# Refining a minibinder against a Corynebacterium Hint domain protein

The binder covered a mostly helical surface of its target, where leucines, an isoleucine and a proline formed a nonpolar patch among small residues and charged arginines. The target was a Hedgehog/Intein (Hint) domain-containing protein from Corynebacterium, possibly a single domain of it. All structures and outcomes here came from computation rather than measurement.

Target sequence: MDPSLHLRPLPTITTGPHPADIYATGTPLLIPLGAGVVTTIHQTTGNGSSTELTTDDLVTRDTTVGGLWADAALTMLATLGRLTAVHGTALRRRYLTDGLWEVGVIDDPFPAAGLIGHPLLIRPTLRILQDTPQVSVTAGGRLLVLEDDAPPPSLDRVLAGETCSPVLTLTDGALQ

Starting binder, 75 residues: SSSSDDDADDGYTEEEKQKLLKKIKKLFKKIKKKISSKNKKEILVNLLFILAKKLPKKYNASFISRIIDTVLDIA

Co-folded model of the target and the binder:
Amino acid sequence: MDPSLHLRPLPTITTGPHPADIYATGTPLLIPLGAGVVTTIHQTTGNGSSTELTTDDLVTRDTTVGGLWADAALTMLATLGRLTAVHGTALRRRYLTDGLWEVGVIDDPFPAAGLIGHPLLIRPTLRILQDTPQVSVTAGGRLLVLEDDAPPPSLDRVLAGETCSPVLTLTDGALQ
Amino acid sequence: SSSSDDDADDGYTEEEKQKLLKKIKKLFKKIKKKISSKNKKEILVNLLFILAKKLPKKYNASFISRIIDTVLDIA
Repeated sequence: MDPSLHLRPLPTITTGPHPADIYATGTPLLIPLGAGVVTTIHQTTGNGSSTELTTDDLVTRDTTVGGLWADAALTMLATLGRLTAVHGTALRRRYLTDGLWEVGVIDDPFPAAGLIGHPLLIRPTLRILQDTPQVSVTAGGRLLVLEDDAPPPSLDRVLAGETCSPVLTLTDGALQ
Repeated sequence: SSSSDDDADDGYTEEEKQKLLKKIKKLFKKIKKKISSKNKKEILVNLLFILAKKLPKKYNASFISRIIDTVLDIA
């Protein structure tokens, strides 16, 4: 298990890579999460920046896409455990406007959007969030939550033009 | 038939895994009964995170998923 791994869902709904591109040398790893949303896998370097992993990393690490995806999720779970042991909790809420708030991870060890990047992370996150939450992920790696009964806010105005995904419904280990 | 999608073997039998799941279930049920706060779900998930800090050293992802599901069914 590589402790530098994390997940980063893309905010743009994509048709996905062409099937031939998935297996080409150096092709970014795109893992479908549902509803046209994919996640990427990143490794944090010693200077605090991160790099996106590709099919070359599967060869170097002698692993599969599913194995690397799970390793990243398990690394993030372990980090949440460390933060909880130190701070008593790992996640924070920050209200942005009526009916819209974001999830923060204490000390920002990875983008909060990564919390929906794998079923191992979605399931415990869902228990902390409201039942059947509506979410959006941003280009900056933020995880936004929309309250059930609130009218949809103008995400464009709140995010000052930062790209965000369409609103997604988070259910038992899947996006809709 | 191919087995290219197999989890890494963690060296535990299904019987050993079932015994551990039962112990974890009993432990988290006891903890749940002692929590008087209306934030029971959040507290149990935070305890799951603390437990999950140690699990990747011993178990494969498939079994860790079963442990997580066992705790979340209680929460």

From the binder's second helix, V45 and F49 lay against target P124 and I128, with F49 also reaching target L77 and L80. From its third helix, I64 met target L74, D69 formed a salt bridge with target R123, and L72 rested on target R123, P124 and R127. Each variant was made from the best design so far, called the template, and compared with it.

## 1. L72S

By the model's reckoning, the L72S variant was a weaker binder than the template. Leucine had spanned target R123, P124 and R127, whereas serine kept only a backbone hydrogen bond to R127. Arginine has a hydrocarbon stem beneath its charged tip, and serine was probably too short and polar to cover those stems or the proline ring. The template kept L72.

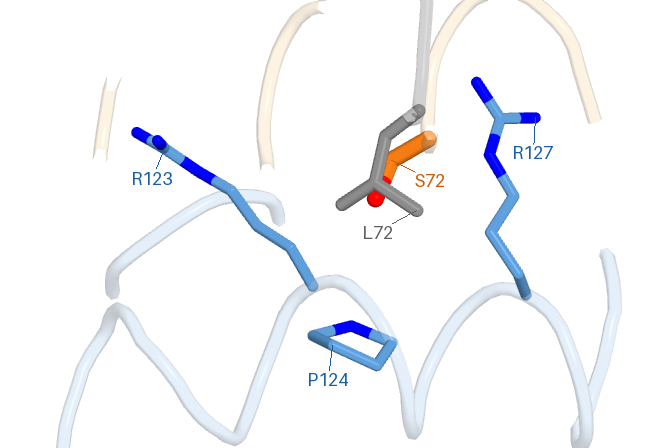
L72S beside target R123, P124 and R127, with the old side chain gray, the new one orange and target residues blue. Here and below, any dashes link polar atoms that lie close in one sampled model; the description keeps to bonds found in a majority of the models.

## 2. L48I

Predicted affinity for the target after L48I was reduced. At this second-helix position, leucine and isoleucine alike only grazed target P124, so the local contacts did not explain the result. Nearby, binder F49 gained target A90 and L91 but lost I128, hinting that the differently branched side chain had shifted the fit. The change was dropped.

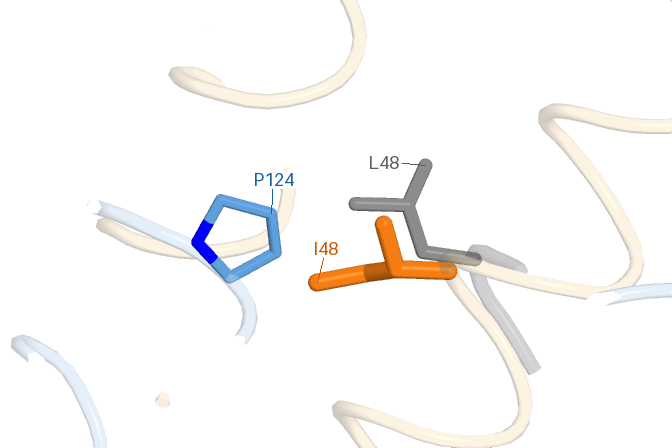
L48I beside target P124.

## 3. F49Y, I64V and L72Q

The computed effect of F49Y, I64V and L72Q on binding was strongly detrimental. The model could not place this variant reliably, so its contacts were unknown. The changes added a hydroxyl to the ring facing target L77 and L80, shortened the side chain on target L74, and made binder position 72 polar. None could be blamed individually, and the template stood.

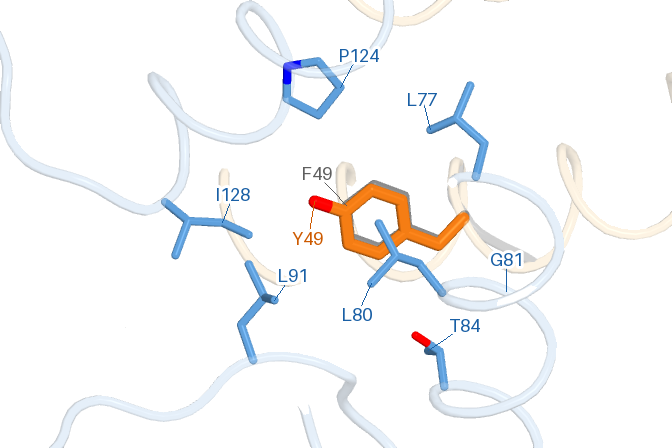
F49Y among target L77, L80, P124 and I128.

## 4. F49Y

With F49Y alone, the model rated the variant a stronger binder than the template. Tyrosine kept phenylalanine's contacts with target L77, L80, P124 and I128 and added A90, while binder L48 settled against target P124. The longer aromatic side chain may have filled the site more completely. F49Y entered the template, and its success suggested that the previous loss had involved one or both third-helix changes.

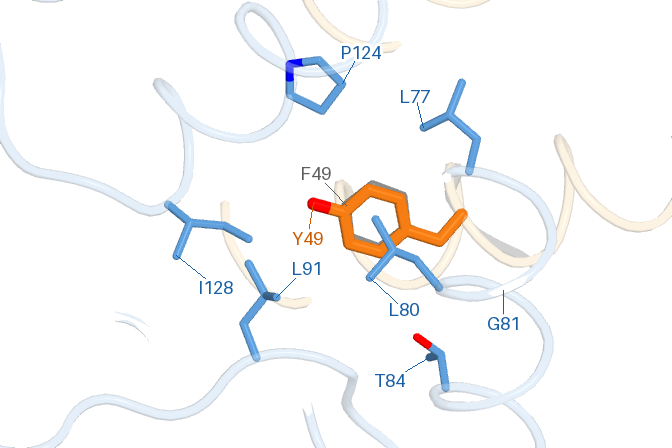
F49Y with target L77, L80, L91, P124 and I128.

## 5. D6E, A52S and L72N

Modelled affinity after D6E, A52S and L72N was greatly reduced, and no dependable binding arrangement emerged. In the template, loop residue D6 had skimmed target G66, G67 and A70, and second-helix A52 had brushed target L77. Binder L72 had been more firmly engaged, making the polar asparagine a plausible culprit, though an unproven one. All three changes were discarded.

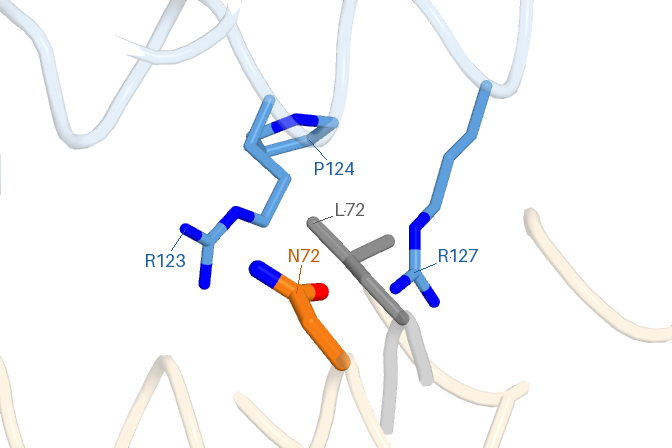
L72N beside target R123, P124 and R127.

## 6. K53R and A61S

The predicted effect of K53R and A61S on binding was roughly neutral. In the second helix, arginine preserved lysine's positive charge and its contacts with target G81 and R82, and also reached A78. In the third helix, position 61 stayed marginal, grazing target A70 and L74 instead of A70 and L120. Neither change was adopted.

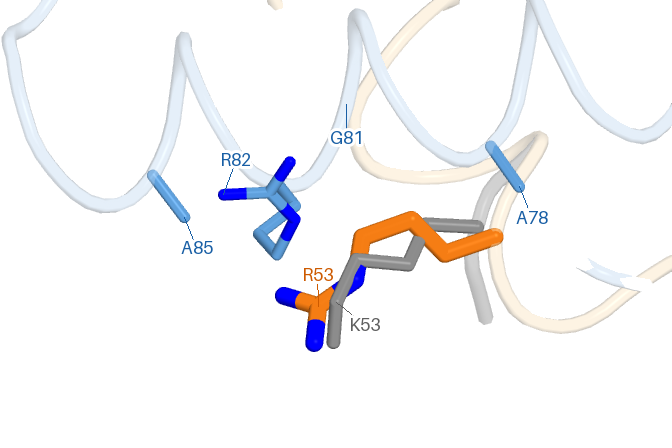
K53R near target A78, G81, R82 and A85.

## 7. K53R

By the model's estimate, the K53R variant was about as good a binder as the template. Arginine kept target R82 and traded G81 for A78, while binder D6 came to rest on target G67. One long, positive side chain apparently served as well as another here. Comparison with the previous variant implied that A61S had mattered little too. The template retained K53.

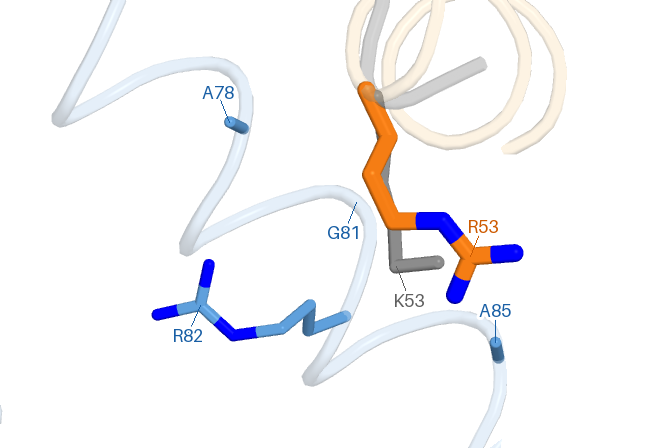
K53R with target A78, G81, R82 and A85.

## 8. K41D and I68L

Expected affinity fell after K41D and I68L. Aspartate in the second helix lay against target R127, which lysine had hardly reached, but formed no salt bridge despite its opposite charge. Leucine in the third helix kept target L120 and lost P124. Binder L48, Y49 and L72 also lost their respective contacts with target P124, I128 and R127. This wider loosening may have outweighed any charge attraction, and the pair was rejected.

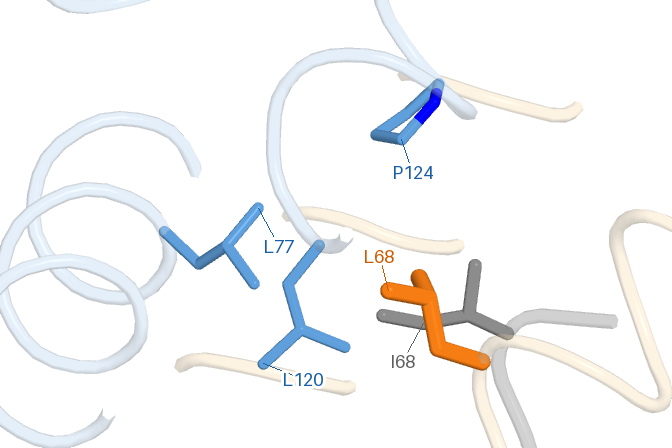
I68L near target L77, L120 and P124.

## 9. V45I and A52V

The modelled effect of V45I and A52V on binding was favorable. Both enlarged nonpolar side chains on the second helix. Isoleucine held valine's contacts with target P124, R127 and I128, and the new V52 pressed against target L77, which alanine had only brushed. Burying more nonpolar surface was a likely reason for the gain, although the contributions were not separated. Both changes joined F49Y in the template.

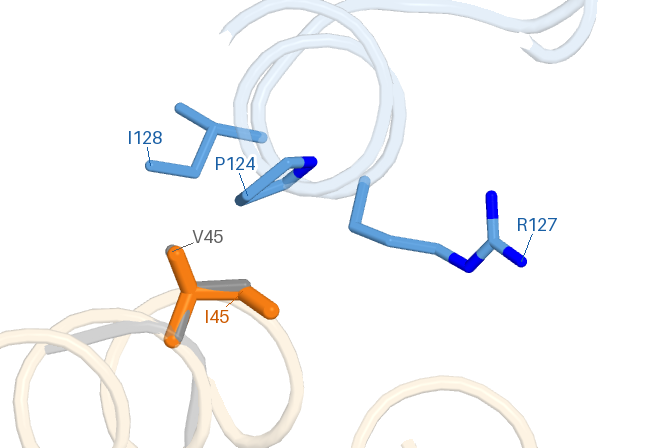
V45I against target P124, R127 and I128.

## 10. K41Y and I45V

The model judged the variant with K41Y and I45V a weaker binder than the template. Tyrosine made only glancing contact with target R127 and Q130. The restored valine held target P124 and I128 but lost R127, and binder L48 slipped off target P124. This fitted a preference for isoleucine at position 45, though replacing K41 could also have contributed. The template was unchanged.

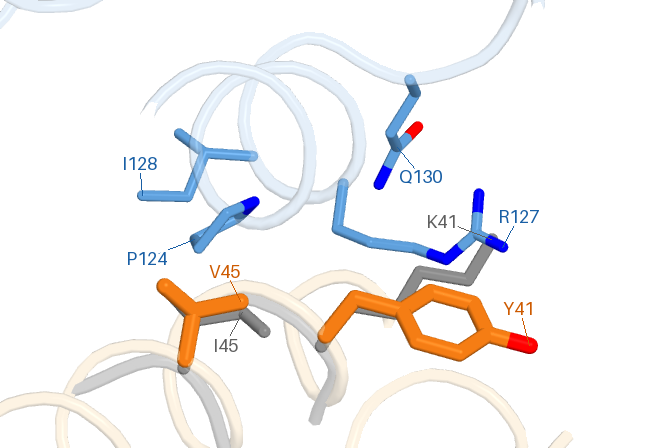
I45V and K41Y near target P124, R127, I128 and Q130.

## 11. I68V, D69M and L72W

Predicted affinity after I68V, D69M and L72W dropped sharply, leaving no trustworthy model of the complex. All three lay in the third helix. Valine shortened a side chain that had met target P124, methionine removed the charge needed for the salt bridge with target R123, and tryptophan put a bulky ring where leucine had fitted. Any of these could have hurt, and none was kept.

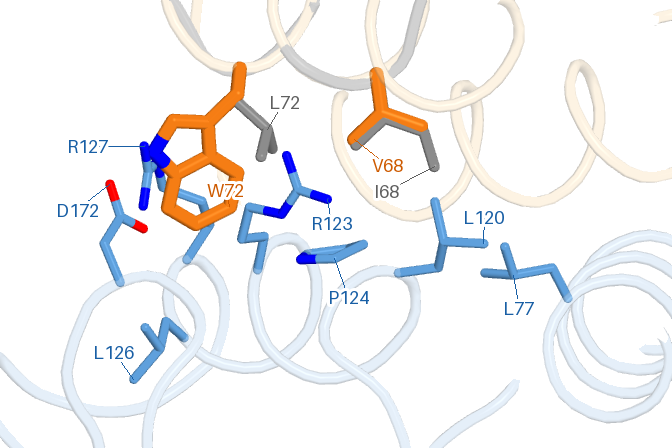
L72W and I68V, laid onto the earlier design's pose, near target L120, R123, P124 and R127.

## 12. I64V and L72M

The effect of I64V and L72M on computed binding was severely detrimental. Valine still touched target L74, and methionine kept target R123 and P124 but lost R127. Binder L48 and I50 lost contact with target P124 and G81, respectively, and a new salt bridge from binder D73 to target R123 did not rescue the variant. Since both replacements were nonpolar, shape probably mattered at one or both positions. The pair was set aside.

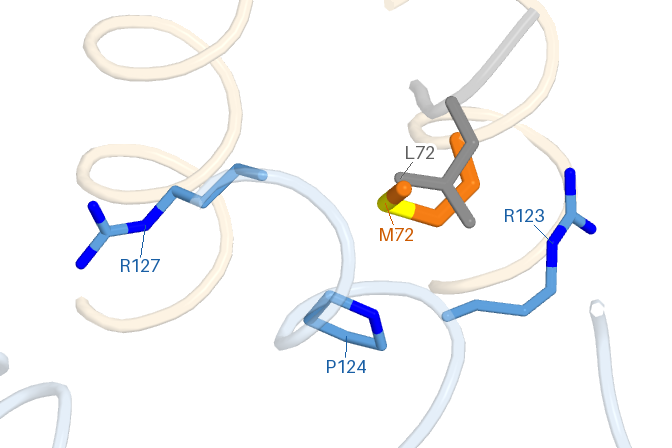
L72M beside target R123, P124 and R127.

## 13. S36K

The S36K variant was predicted to bind about as well as the template. This position sat in a binder loop, where neither serine nor lysine made lasting contact with the target. The added charge was presumably too far away to matter, and S36 stayed.

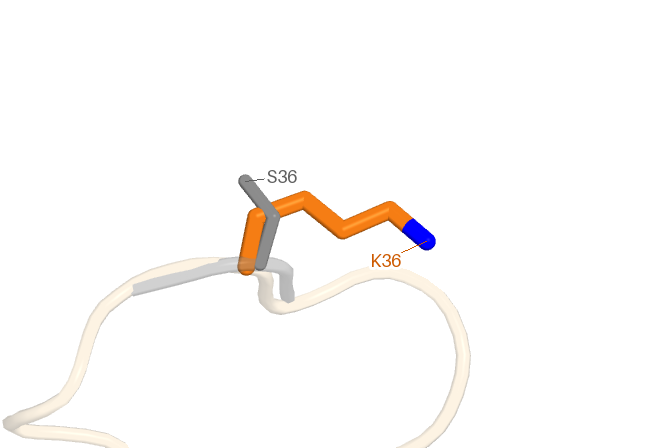
S36K, with no target residue close enough to be drawn.

## 14. Y49S and I50T

Computed affinity after Y49S and I50T was much lower, and the variant's position on the target was uncertain. In the template's second helix, Y49 had contacted target L77, L80, A90 and I128, while I50 had covered target G81 and T84. Smaller, polar side chains probably left much of this surface unfilled. Neither change was carried forward.

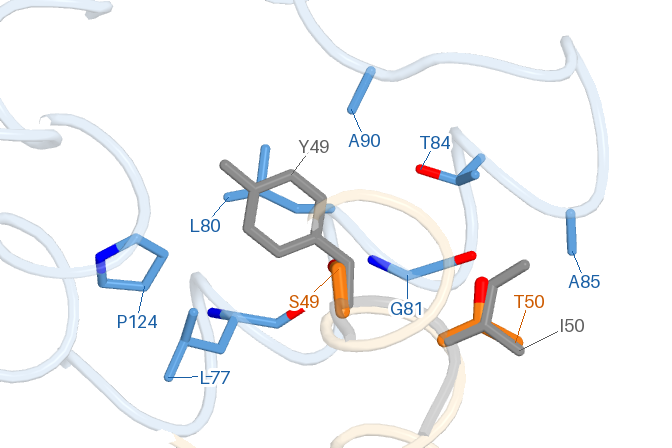
Y49S and I50T, laid onto the earlier design's pose, near target L77, L80, G81, T84 and A90.

## 15. N46Y and I64L

The predicted effect of N46Y and I64L was highly unfavorable, with no reliable placement from which to read contacts. Binder N46 had lain against target T84 and T89 and hydrogen-bonded to T89, an arrangement that a large ring might have disrupted. Leucine at position 64 altered the branching of the side chain facing target L74. The cause remained unresolved, and the template stood.

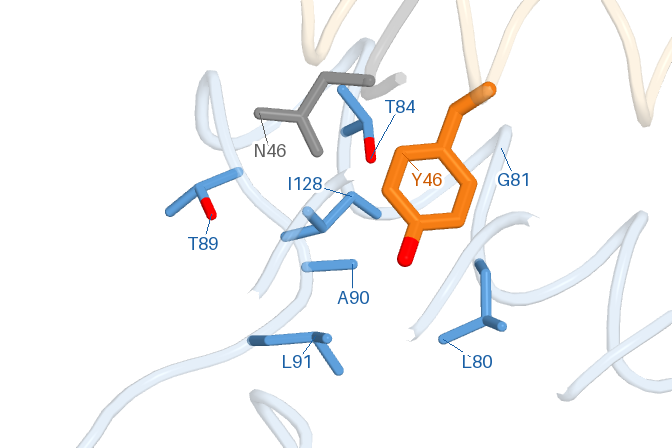
N46Y near target L80, T84, T89 and A90.

## 16. Y49F, K53G and P56A

By the model's reckoning, the variant with Y49F, K53G and P56A was a stronger binder than the template. Along the second helix, phenylalanine kept target L77, L80 and I128 and exchanged A90 for P124. Glycine gave up lysine's packing against target A78, G81 and R82, merely skimming the surface. Alanine reached target L74, whereas proline had lacked a steady partner. Elsewhere, binder D6 gained a hydrogen bond to target T64, and binder N46 lost its bond to target T89.

Removing a positive side chain near target R82, or a proline that constrained the helix, may have improved the fit. No single change could be credited, and tyrosine had beaten phenylalanine when tested alone in an earlier template. All three were kept.

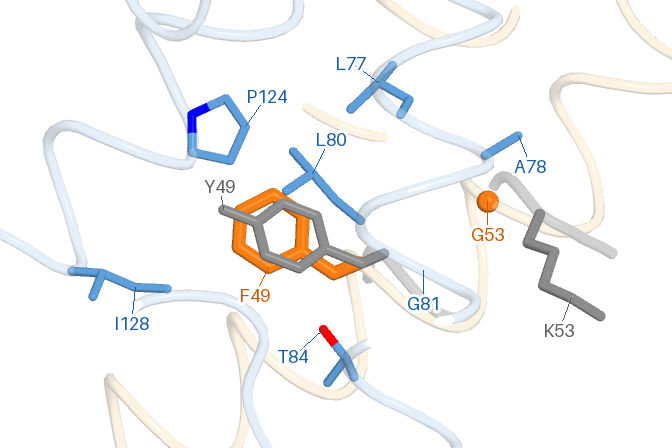
Y49F and K53G among target L77, A78, L80, G81, P124 and I128.

## The resulting design

Variant 16 was the best overall and was predicted to bind far better than the start, with a confidently modelled interface. Its net changes were V45I, A52V, K53G and P56A.

Final binder: SSSSDDDADDGYTEEEKQKLLKKIKKLFKKIKKKISSKNKKEILINLLFILVGKLAKKYNASFISRIIDTVLDIA

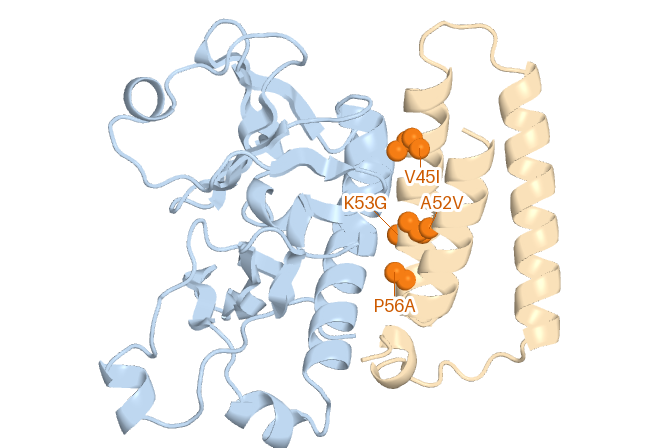
The whole final complex, with the target pale blue, the binder pale orange and side chains that differ from the start as orange spheres.

## What this target wanted

The predictions favored a nonpolar face on the binder's second helix: an aromatic ring at 49 against target L77, L80, P124 and I128, flanked by isoleucines at 45 and 50. The best design combined these with valine at 52 and small residues at 53 and 56, although those gains came only in groups.

On the third helix, they favored retaining I64 and I68 against target L74 and L120, and L72 against target R123 and R127. Polar contacts completed the final interface: binder D69 and S65 engaged target R123, binder K41 formed a salt bridge with target D131 despite lying near R127, and binder N46 hydrogen-bonded to the backbone of target G88.

The predictions argued against serine at binder position 72 and isoleucine at 48, each tested alone. Every other replacement of L72, every change to I64 or I68, the loss of D69 or K41, a bulky ring at 46, and small polar residues at 49 and 50 also appeared in poorer variants, but always alongside other changes.